The starting design is a nanobody modelled against a SocA family protein from Corynebacterium. Every structure and effect on binding described here is a prediction, not a laboratory measurement.

Target: MATVLDAGQYITELVPNVDKMKLYKLCYFAQGWNLAWTGRRLFPEDFQAWTYGPVPVELRNCTDPIANGNTIPFVPRGDSSELTVAEKRTIESIVDFYGKSRSFQLSFESHGLAWREARGGLPNESRSSDVLHTATIRREFIEYLRSSEENPVAPRENLFPEHVTLEEGLSLADQVKETWKDSLALLATR

Starting nanobody: QVQLQESGGGLVQAGGSLRLSCAASGGTLSDYTMGWFRQAPGKEREFVAASTLDGSLTYYADSVRGRFTISRDNAKNTVYLEMNSLKPEDTAVYYCAARKRFAVDFTKPSSYKFWGQGTQVTVSS

The two are predicted to dock like this:
């Protein structure tokens, strides 16, 4: 299974000079959508409920020593070749959908159900090391899949996930039909 | 389903202040991201301010940053817009909006599902 370092490295290849906050939130959205689409984690590492949203602490600790101000040029010990084609397509879809958003917009949007559950009623500016629960992340993103007006396009490789209900699968297929052309154009330029 | 009701609009002279309120019923505001929007005659509805569901982060349109403050009192199930140093170009109908779901751009009206009826703010020169 690829690690968050491998996923983070791929994101730095797709988004040169990505800032720290954007890198962390793109990893969060990649994990969340992968859970919704496939029922499986993209990577095994957890997120902690920090003040500005979920943080993959292993990635942060790996990249902080080599950061260039607020930007991350690469991920030490990350290897994007450890990702399968399907995992790469997942990350590409997330970057296509979220990559032009400002870091603060992504931080703002990452204060969802799983983050709030992990905070457990702490004051807004308090620090927390509490881990977001995988089941709650999955529930949050399945709800986005069912009811949000705009979602990232699920890669074709994710159309038949092992652990998705028929209702979830039909909603996903409808979304893919609506936006498939844009994702194929993106993939064709890689 | 949450229902939203704005109040506190009115006529004020330039340089003056107003405080808008948005009371919620049929739902708990701590479950929602809240926004304020405004619409001047003949113009599209535009973003003013937003607050995360717990108030931990706020964001403002450039045209109001430093003059307007969004806040919430989740115990009273109410969100506020405190407007200071008002200008004639602030004249508009102000709308409170709420959403639960992720939005690509929380500054777009299409990102919000629940809306109040609006309250008129008129700033005379």
């Amino acid at each position: 299974m690829a690690t968050v370092l491998d996923a983070g490295q791929y994101i730095t290849e797709l988004v040169p000079n990505v800032d720290k906050m954007k890198l962390y939130k793109l990893c969060y959205f990649a994990q969340g959508w992968n859970l919704a689409w496939t029922g499986r984690r993209l990577f095994p590492e957890d997120f902690q409920a920090w003040t500005y949203g979920p943080v993959p602490v292993e990635l942060r600790n790996c990249t902080d020593p080599i950061a260039n101000g607020n930007t991350i040029p690469f991920v030490p010990r990350g290897d994007s070749s450890e990702l399968t084609v399907a995992e790469k397509r997942t990350i590409e879809s997330i970057v296509d959908f979220y990559g032009k958003s400002r870091s603060f917009q992504l931080s703002f949007e990452s204060h969802g159900l799983a983050w709030r559950e992990a905070r457990g009623g702490l004051p807004n500016e308090s620090r927390s090391s509490d881990v977001l629960h995988t089941a709650t992340i999955r529930r949050e993103f399945i709800e986005y899949l069912r009811s949000s007006e705009e979602n990232p396009v699920a890669p074709r490789e994710n159309l038949f996930p092992e652990h998705v209900t028929l209702e979830e699968g039909l909603s996903l297929a409808d979304q893919v039909k609506e936006t498939w052309k844009d994702s194929l154009a993106l993939l064709a330029t890689r | 389903q949450v229902q939203l009701q704005e109040s506190g609009g009115g006529l004020v002279q330039a340089g003056g202040s107003l405080r808008l309120s948005c009371a919620a019923s049929g739902g708990t505001l701590s479950d929602y991201t809240m926004g304020w929007f405004r619409q001047a005659p003949g113009k599209e509805r535009e973003f003013v301010a937003a607050s995360t569901l717990d108030g931990s982060l706020t964001y403002y349109a450039d045209s109001v940053r430093g003059r307007f403050t969004i806040s919430r009192d989740n115990a009273k199930n109410t969100v506020y817009l405190e407007m200071n140093s008002l200008k004639p170009e602030d004249t508009a109908v102000y709308y409170c909006a709420a959403r639960k779901r992720f939005a690509v751009d929380f500054t777009k009206p299409s990102s919000y599902k629940f809306w109040g009826q609006g309250t008129q703010v008129t700033v005379s020169s």

Residues are numbered sequentially along each chain, not by an antibody scheme. The binder's CDR1 and CDR2 gather around the target's helical F108, with CDR2 reaching on to H111, W115, R116 and N124. CDR3 meets the target's Q105, E109 and an aromatic patch of F29, F97, Y98 and Y144. Each mutant is built on, and compared with, the best design so far, called the incumbent. Mutations always refer to the binder.

The first mutant, S56D, changes a CDR2 serine resting against the target's N124. It is predicted to be a wash. The aspartate keeps that contact and adds the target's W115, but its charge finds no evident partner.

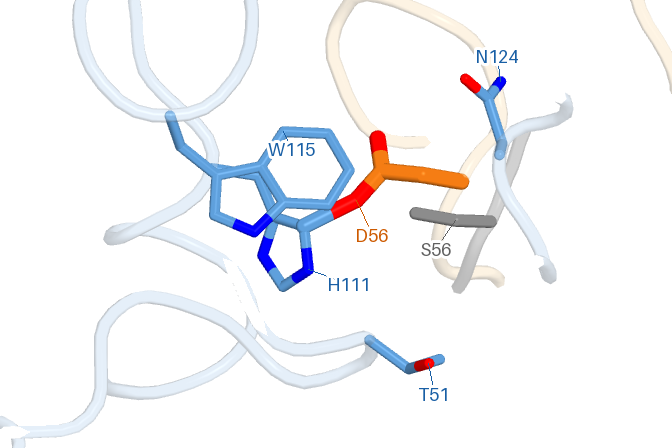
S56D near the target's H111, W115 and N124, with the old side chain gray, the new one orange and target residues blue. Here and below, any dashes link polar atoms that lie close in one sampled model; some don't hold up in repeat predictions, and the text doesn't count them.

D54S/A103I replaces a CDR2 aspartate lying on the target's W115 and a CDR3 alanine that grazes the target's E109. Relative to the incumbent, it is expected to bind far worse. No reliable pose emerges, so neither mutation can be singled out.

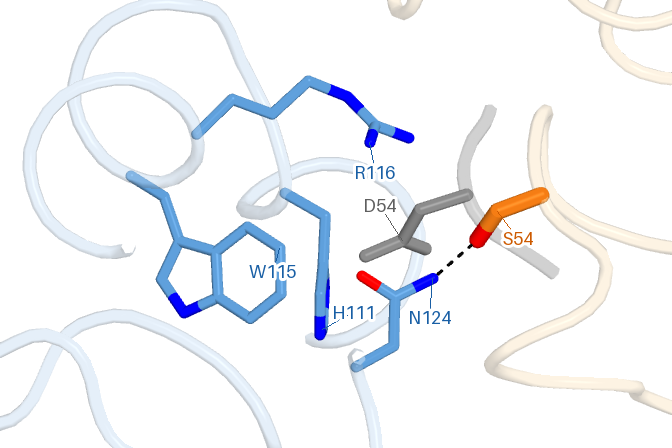
D54S beside the target's H111, W115, R116 and N124.

T33R/D54W pairs a change to that same aspartate with one to a CDR1 threonine touching the target's F108. With both in place, predicted binding rises sharply, and this mutant becomes the incumbent. R33 forms a salt bridge with the target's E109 and a hydrogen bond to its backbone, while W54 lies against the target's G112 and R116. Charge pairing and a broad ring over an exposed glycine could both help, though their shares cannot be separated.

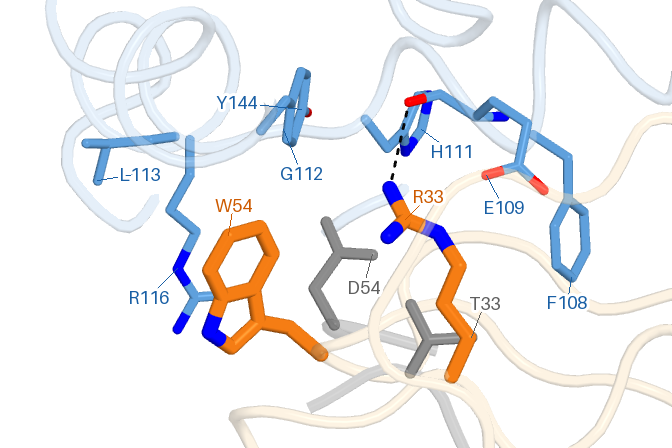
T33R and D54W with the target's F108, E109, G112 and R116.

S51A trims a CDR2 serine that only brushes the target's F108. Placed in the incumbent, it leaves predicted binding about where it was. Alanine makes the same marginal contact, suggesting that the hydroxyl contributes little.

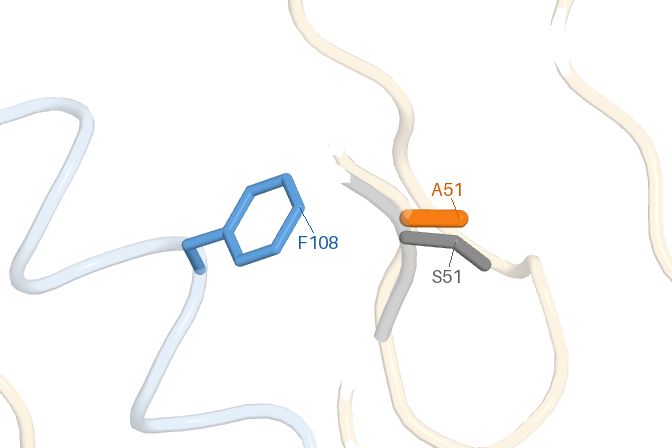
S51A next to the target's F108.

D105E lengthens a CDR3 aspartate that hydrogen-bonds to the target's Q105. Following this mutation, the target is expected to be bound less well than by the incumbent. Glutamate hardly reaches contact with Q105. The charge is unchanged, so the extra methylene probably misplaces the carboxylate.

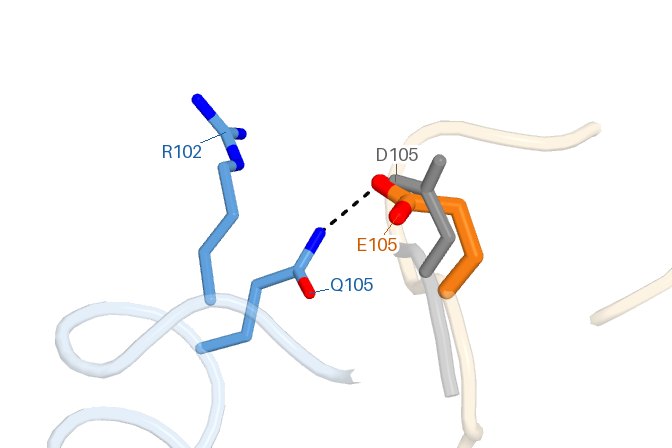
D105E near the target's R102 and Q105.

S56I/Y59F alters two CDR2 residues. In the incumbent, the serine hydrogen-bonds to the target's H111 and touches W115 and N124, while the tyrosine leans on the target's F104. The pair is predicted to be a major setback, and yields no trustworthy pose. A bulky branch at 56 or the missing hydroxyl at 59 could be responsible.

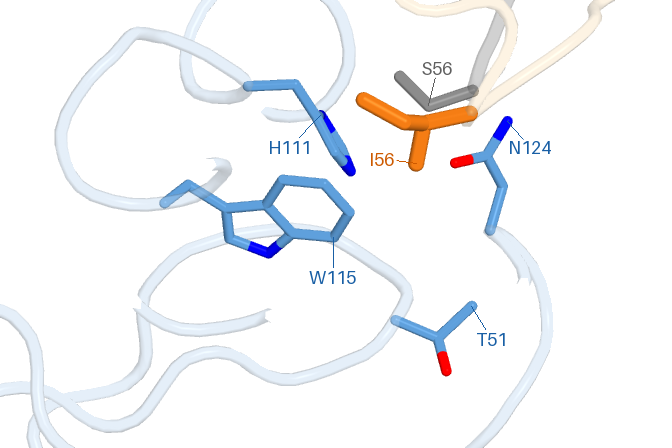
S56I among the target's H111, W115 and N124.

L57H swaps a CDR2 leucine nestled against the target's Y52, F108 and H111. Relative to the incumbent, it is predicted to bind worse. Histidine keeps those neighbours, but the binder's S56 loses its hydrogen bond to H111. This ring-lined site seems to suit an aliphatic side chain better than a flat, polar one.

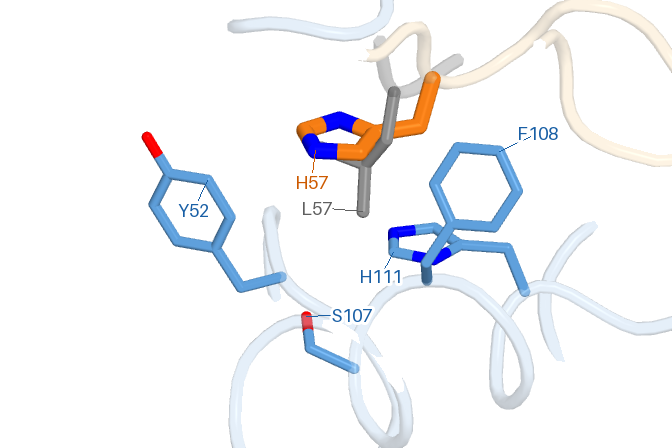
L57H among the target's Y52, F108 and H111.

W54D/R99K restores the original aspartate in place of the tryptophan on the target's G112 and R116, and changes a CDR3 arginine salt-bridged to the target's E109. With the two in place, computed binding falls steeply and no dependable pose remains. Either the lost ring or lysine's different reach and bonding geometry might account for it.

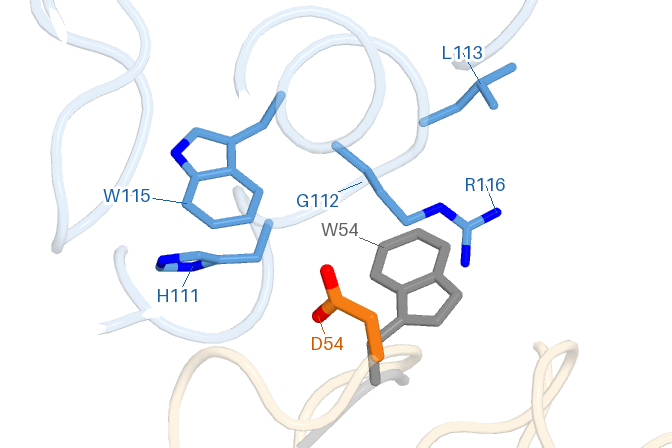
W54D beside the target's G112, W115 and R116.

T52V exchanges the hydroxyl of a CDR2 threonine, which sits on the target's F108, for a methyl group. In the incumbent, it shifts predicted binding very unfavorably. Valine touches the target's F108 and H111, but the binder's S56 loses its hydrogen bond to H111 and its contact with N124. As the two side chains are similar in shape, the hydroxyl may be holding the loop in position.

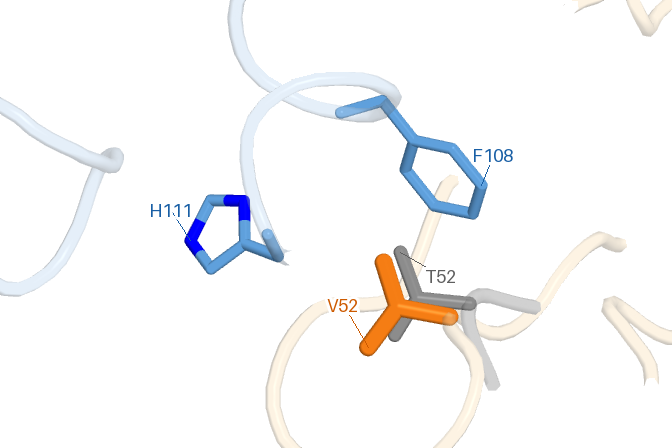
T52V against the target's F108 and H111.

F102I replaces a CDR3 phenylalanine that contacts the target's F97, Y98, L106 and E109. Following this mutation, the target is predicted to be bound better, and the mutant takes over as incumbent. Isoleucine keeps Y98 and E109 but trades the others for F29 and Y144. The binder's R101 gains a salt bridge to the target's E150, and its A103 backbone bonds to the target's E109. A smaller hydrophobic side chain may let the loop settle more comfortably.

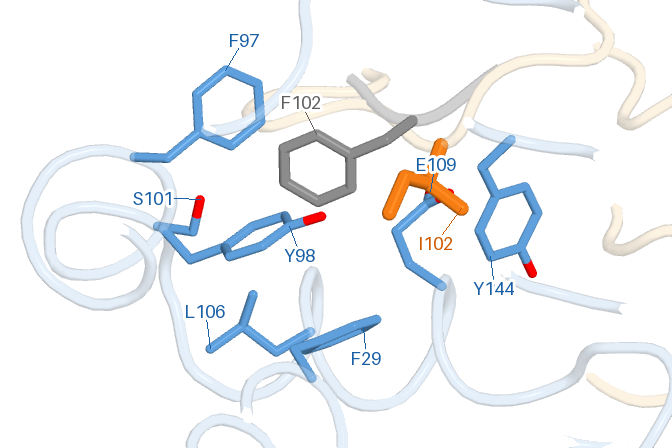
F102I among the target's F29, F97, Y98, E109 and Y144.

T107K changes a CDR3 threonine at the fringe of the target's Q105. It is expected to be a setback. Lysine finds no lasting contact, and Q105 bonds to the binder's backbone instead of its D105 side chain. The cost may lie in that rearrangement.

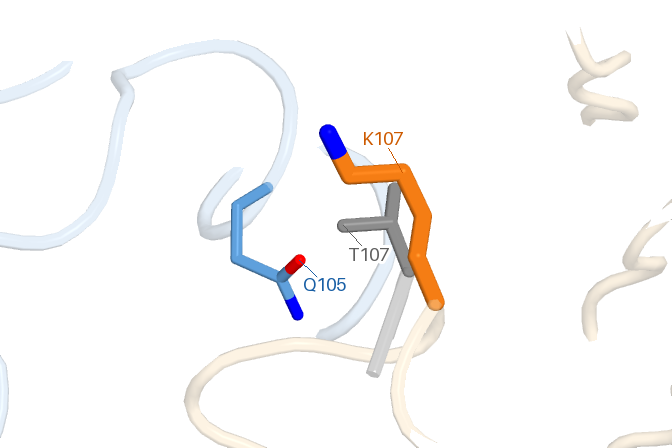
T107K near the target's Q105.

D105H returns to the aspartate that rests on and hydrogen-bonds to the target's Q105. Relative to the incumbent, it is predicted to bind much worse. Histidine merely skims the target's S101, and the salt bridge from the binder's R101 to the target's E150 disappears. The ring apparently cannot stand in for a compact carboxylate.

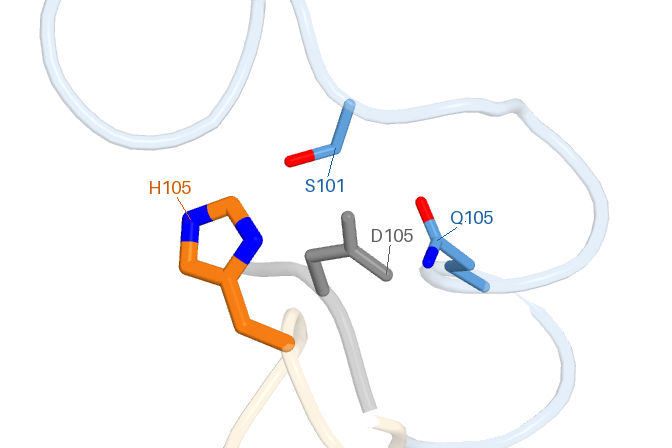
D105H near the target's S101 and Q105.

D105R puts a long, positive side chain in place of the same partner of the target's Q105. With it, modelled binding drops heavily. Arginine makes no stable contact, and the binder's V104 leaves the target's F97. All the replacements tried here are larger than aspartate and lose its hydrogen bond, which points to a need for a short acceptor.

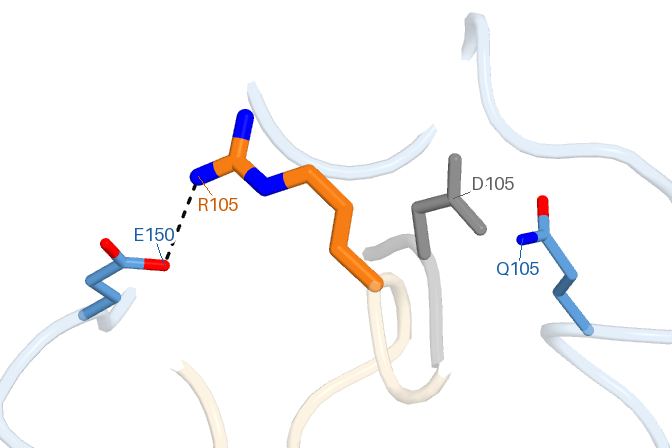
D105R with the target's Q105 and E150.

R99M removes the charge from the CDR3 arginine paired with the target's E109. Placed in the incumbent, it shifts expected binding strongly for the worse. Methionine has no consistent contact with the target. This single mutation suggests that the salt bridge matters even with the binder's R33 available to the same glutamate.

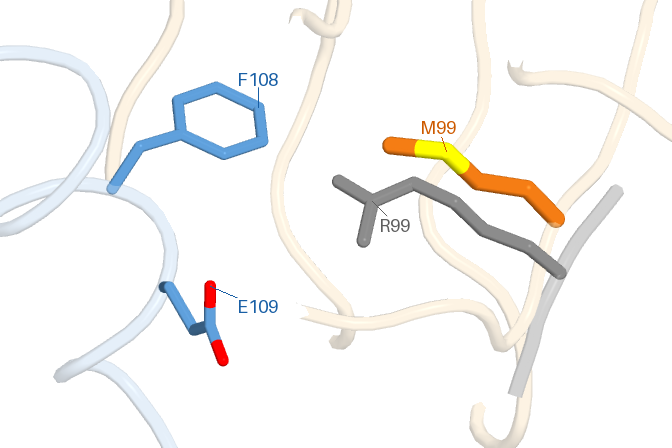
R99M near the target's F108 and E109.

R101G strips the side chain from a CDR3 arginine that touches the target's S148 and forms a salt bridge with E150. Following this mutation, the target is predicted to be bound better, making this the new incumbent. Glycine only grazes the target, but the binder's I102 backbone now hydrogen-bonds to the target's S148, and its R33 to the backbone of the target's H111. Extra room or flexibility plausibly allows a fit worth more than the salt bridge.

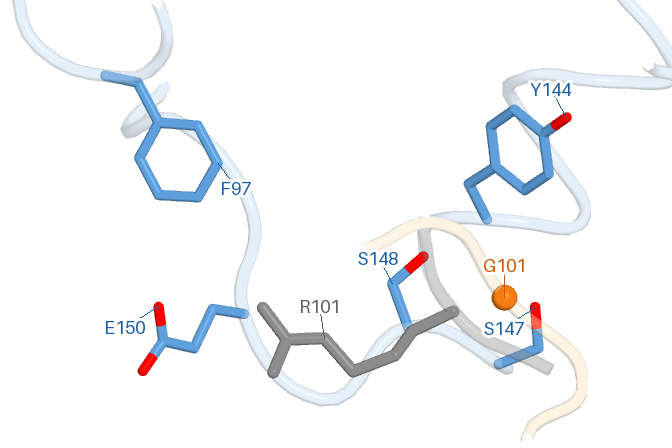
R101G near the target's Y144, S147, S148 and E150.

S56A removes the CDR2 hydroxyl that bonds to the target's H111, beside W115 and N124. It is expected to be a wash, so the incumbent stays. Alanine touches the same residues, and new hydrogen bonds elsewhere, including one from the binder's W54 backbone to the target's N124, may offset the loss.

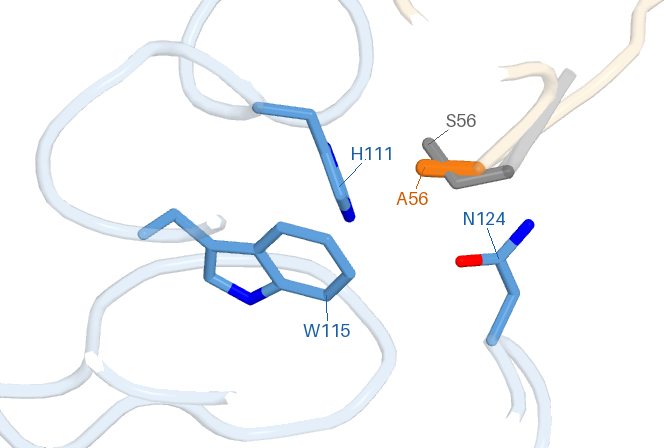
S56A among the target's H111, W115 and N124.

The best design overall carries T33R/D54W/R101G/F102I. It has a confidently modelled interface and is predicted to bind far better than the starting nanobody.

Final nanobody: QVQLQESGGGLVQAGGSLRLSCAASGGTLSDYRMGWFRQAPGKEREFVAASTLWGSLTYYADSVRGRFTISRDNAKNTVYLEMNSLKPEDTAVYYCAARKGIAVDFTKPSSYKFWGQGTQVTVSS

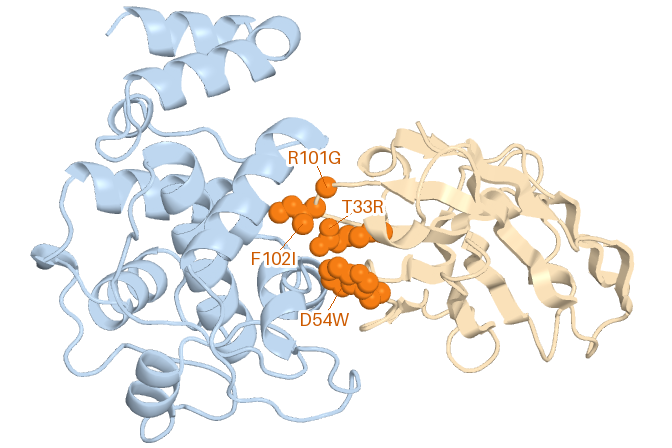
The final complex, with the target pale blue, the binder pale orange and the side chains that differ from the start as orange spheres.

The predictions favor a binder that meets the target's E109 with positive charge and surrounds neighbouring F108 with close packing. On the binder, that means arginine at 99, threonine at 52 and leucine at 57. Arginine at 33 and tryptophan at 54, over the target's G112 and R116, are favored as a pair. In CDR3, the target's aromatic patch prefers isoleucine to phenylalanine at 102, glycine does better than arginine at 101, and the target's Q105 is best served by aspartate at 105.

Binder position 51 tolerates alanine, and 56 tolerates alanine or aspartate. The predictions argue against larger side chains at 105, losing the charge at 99 or the hydroxyl at 52, histidine at 57 and lysine at 107. They also disfavor D54S/A103I, S56I/Y59F and W54D/R99K, although only as pairs.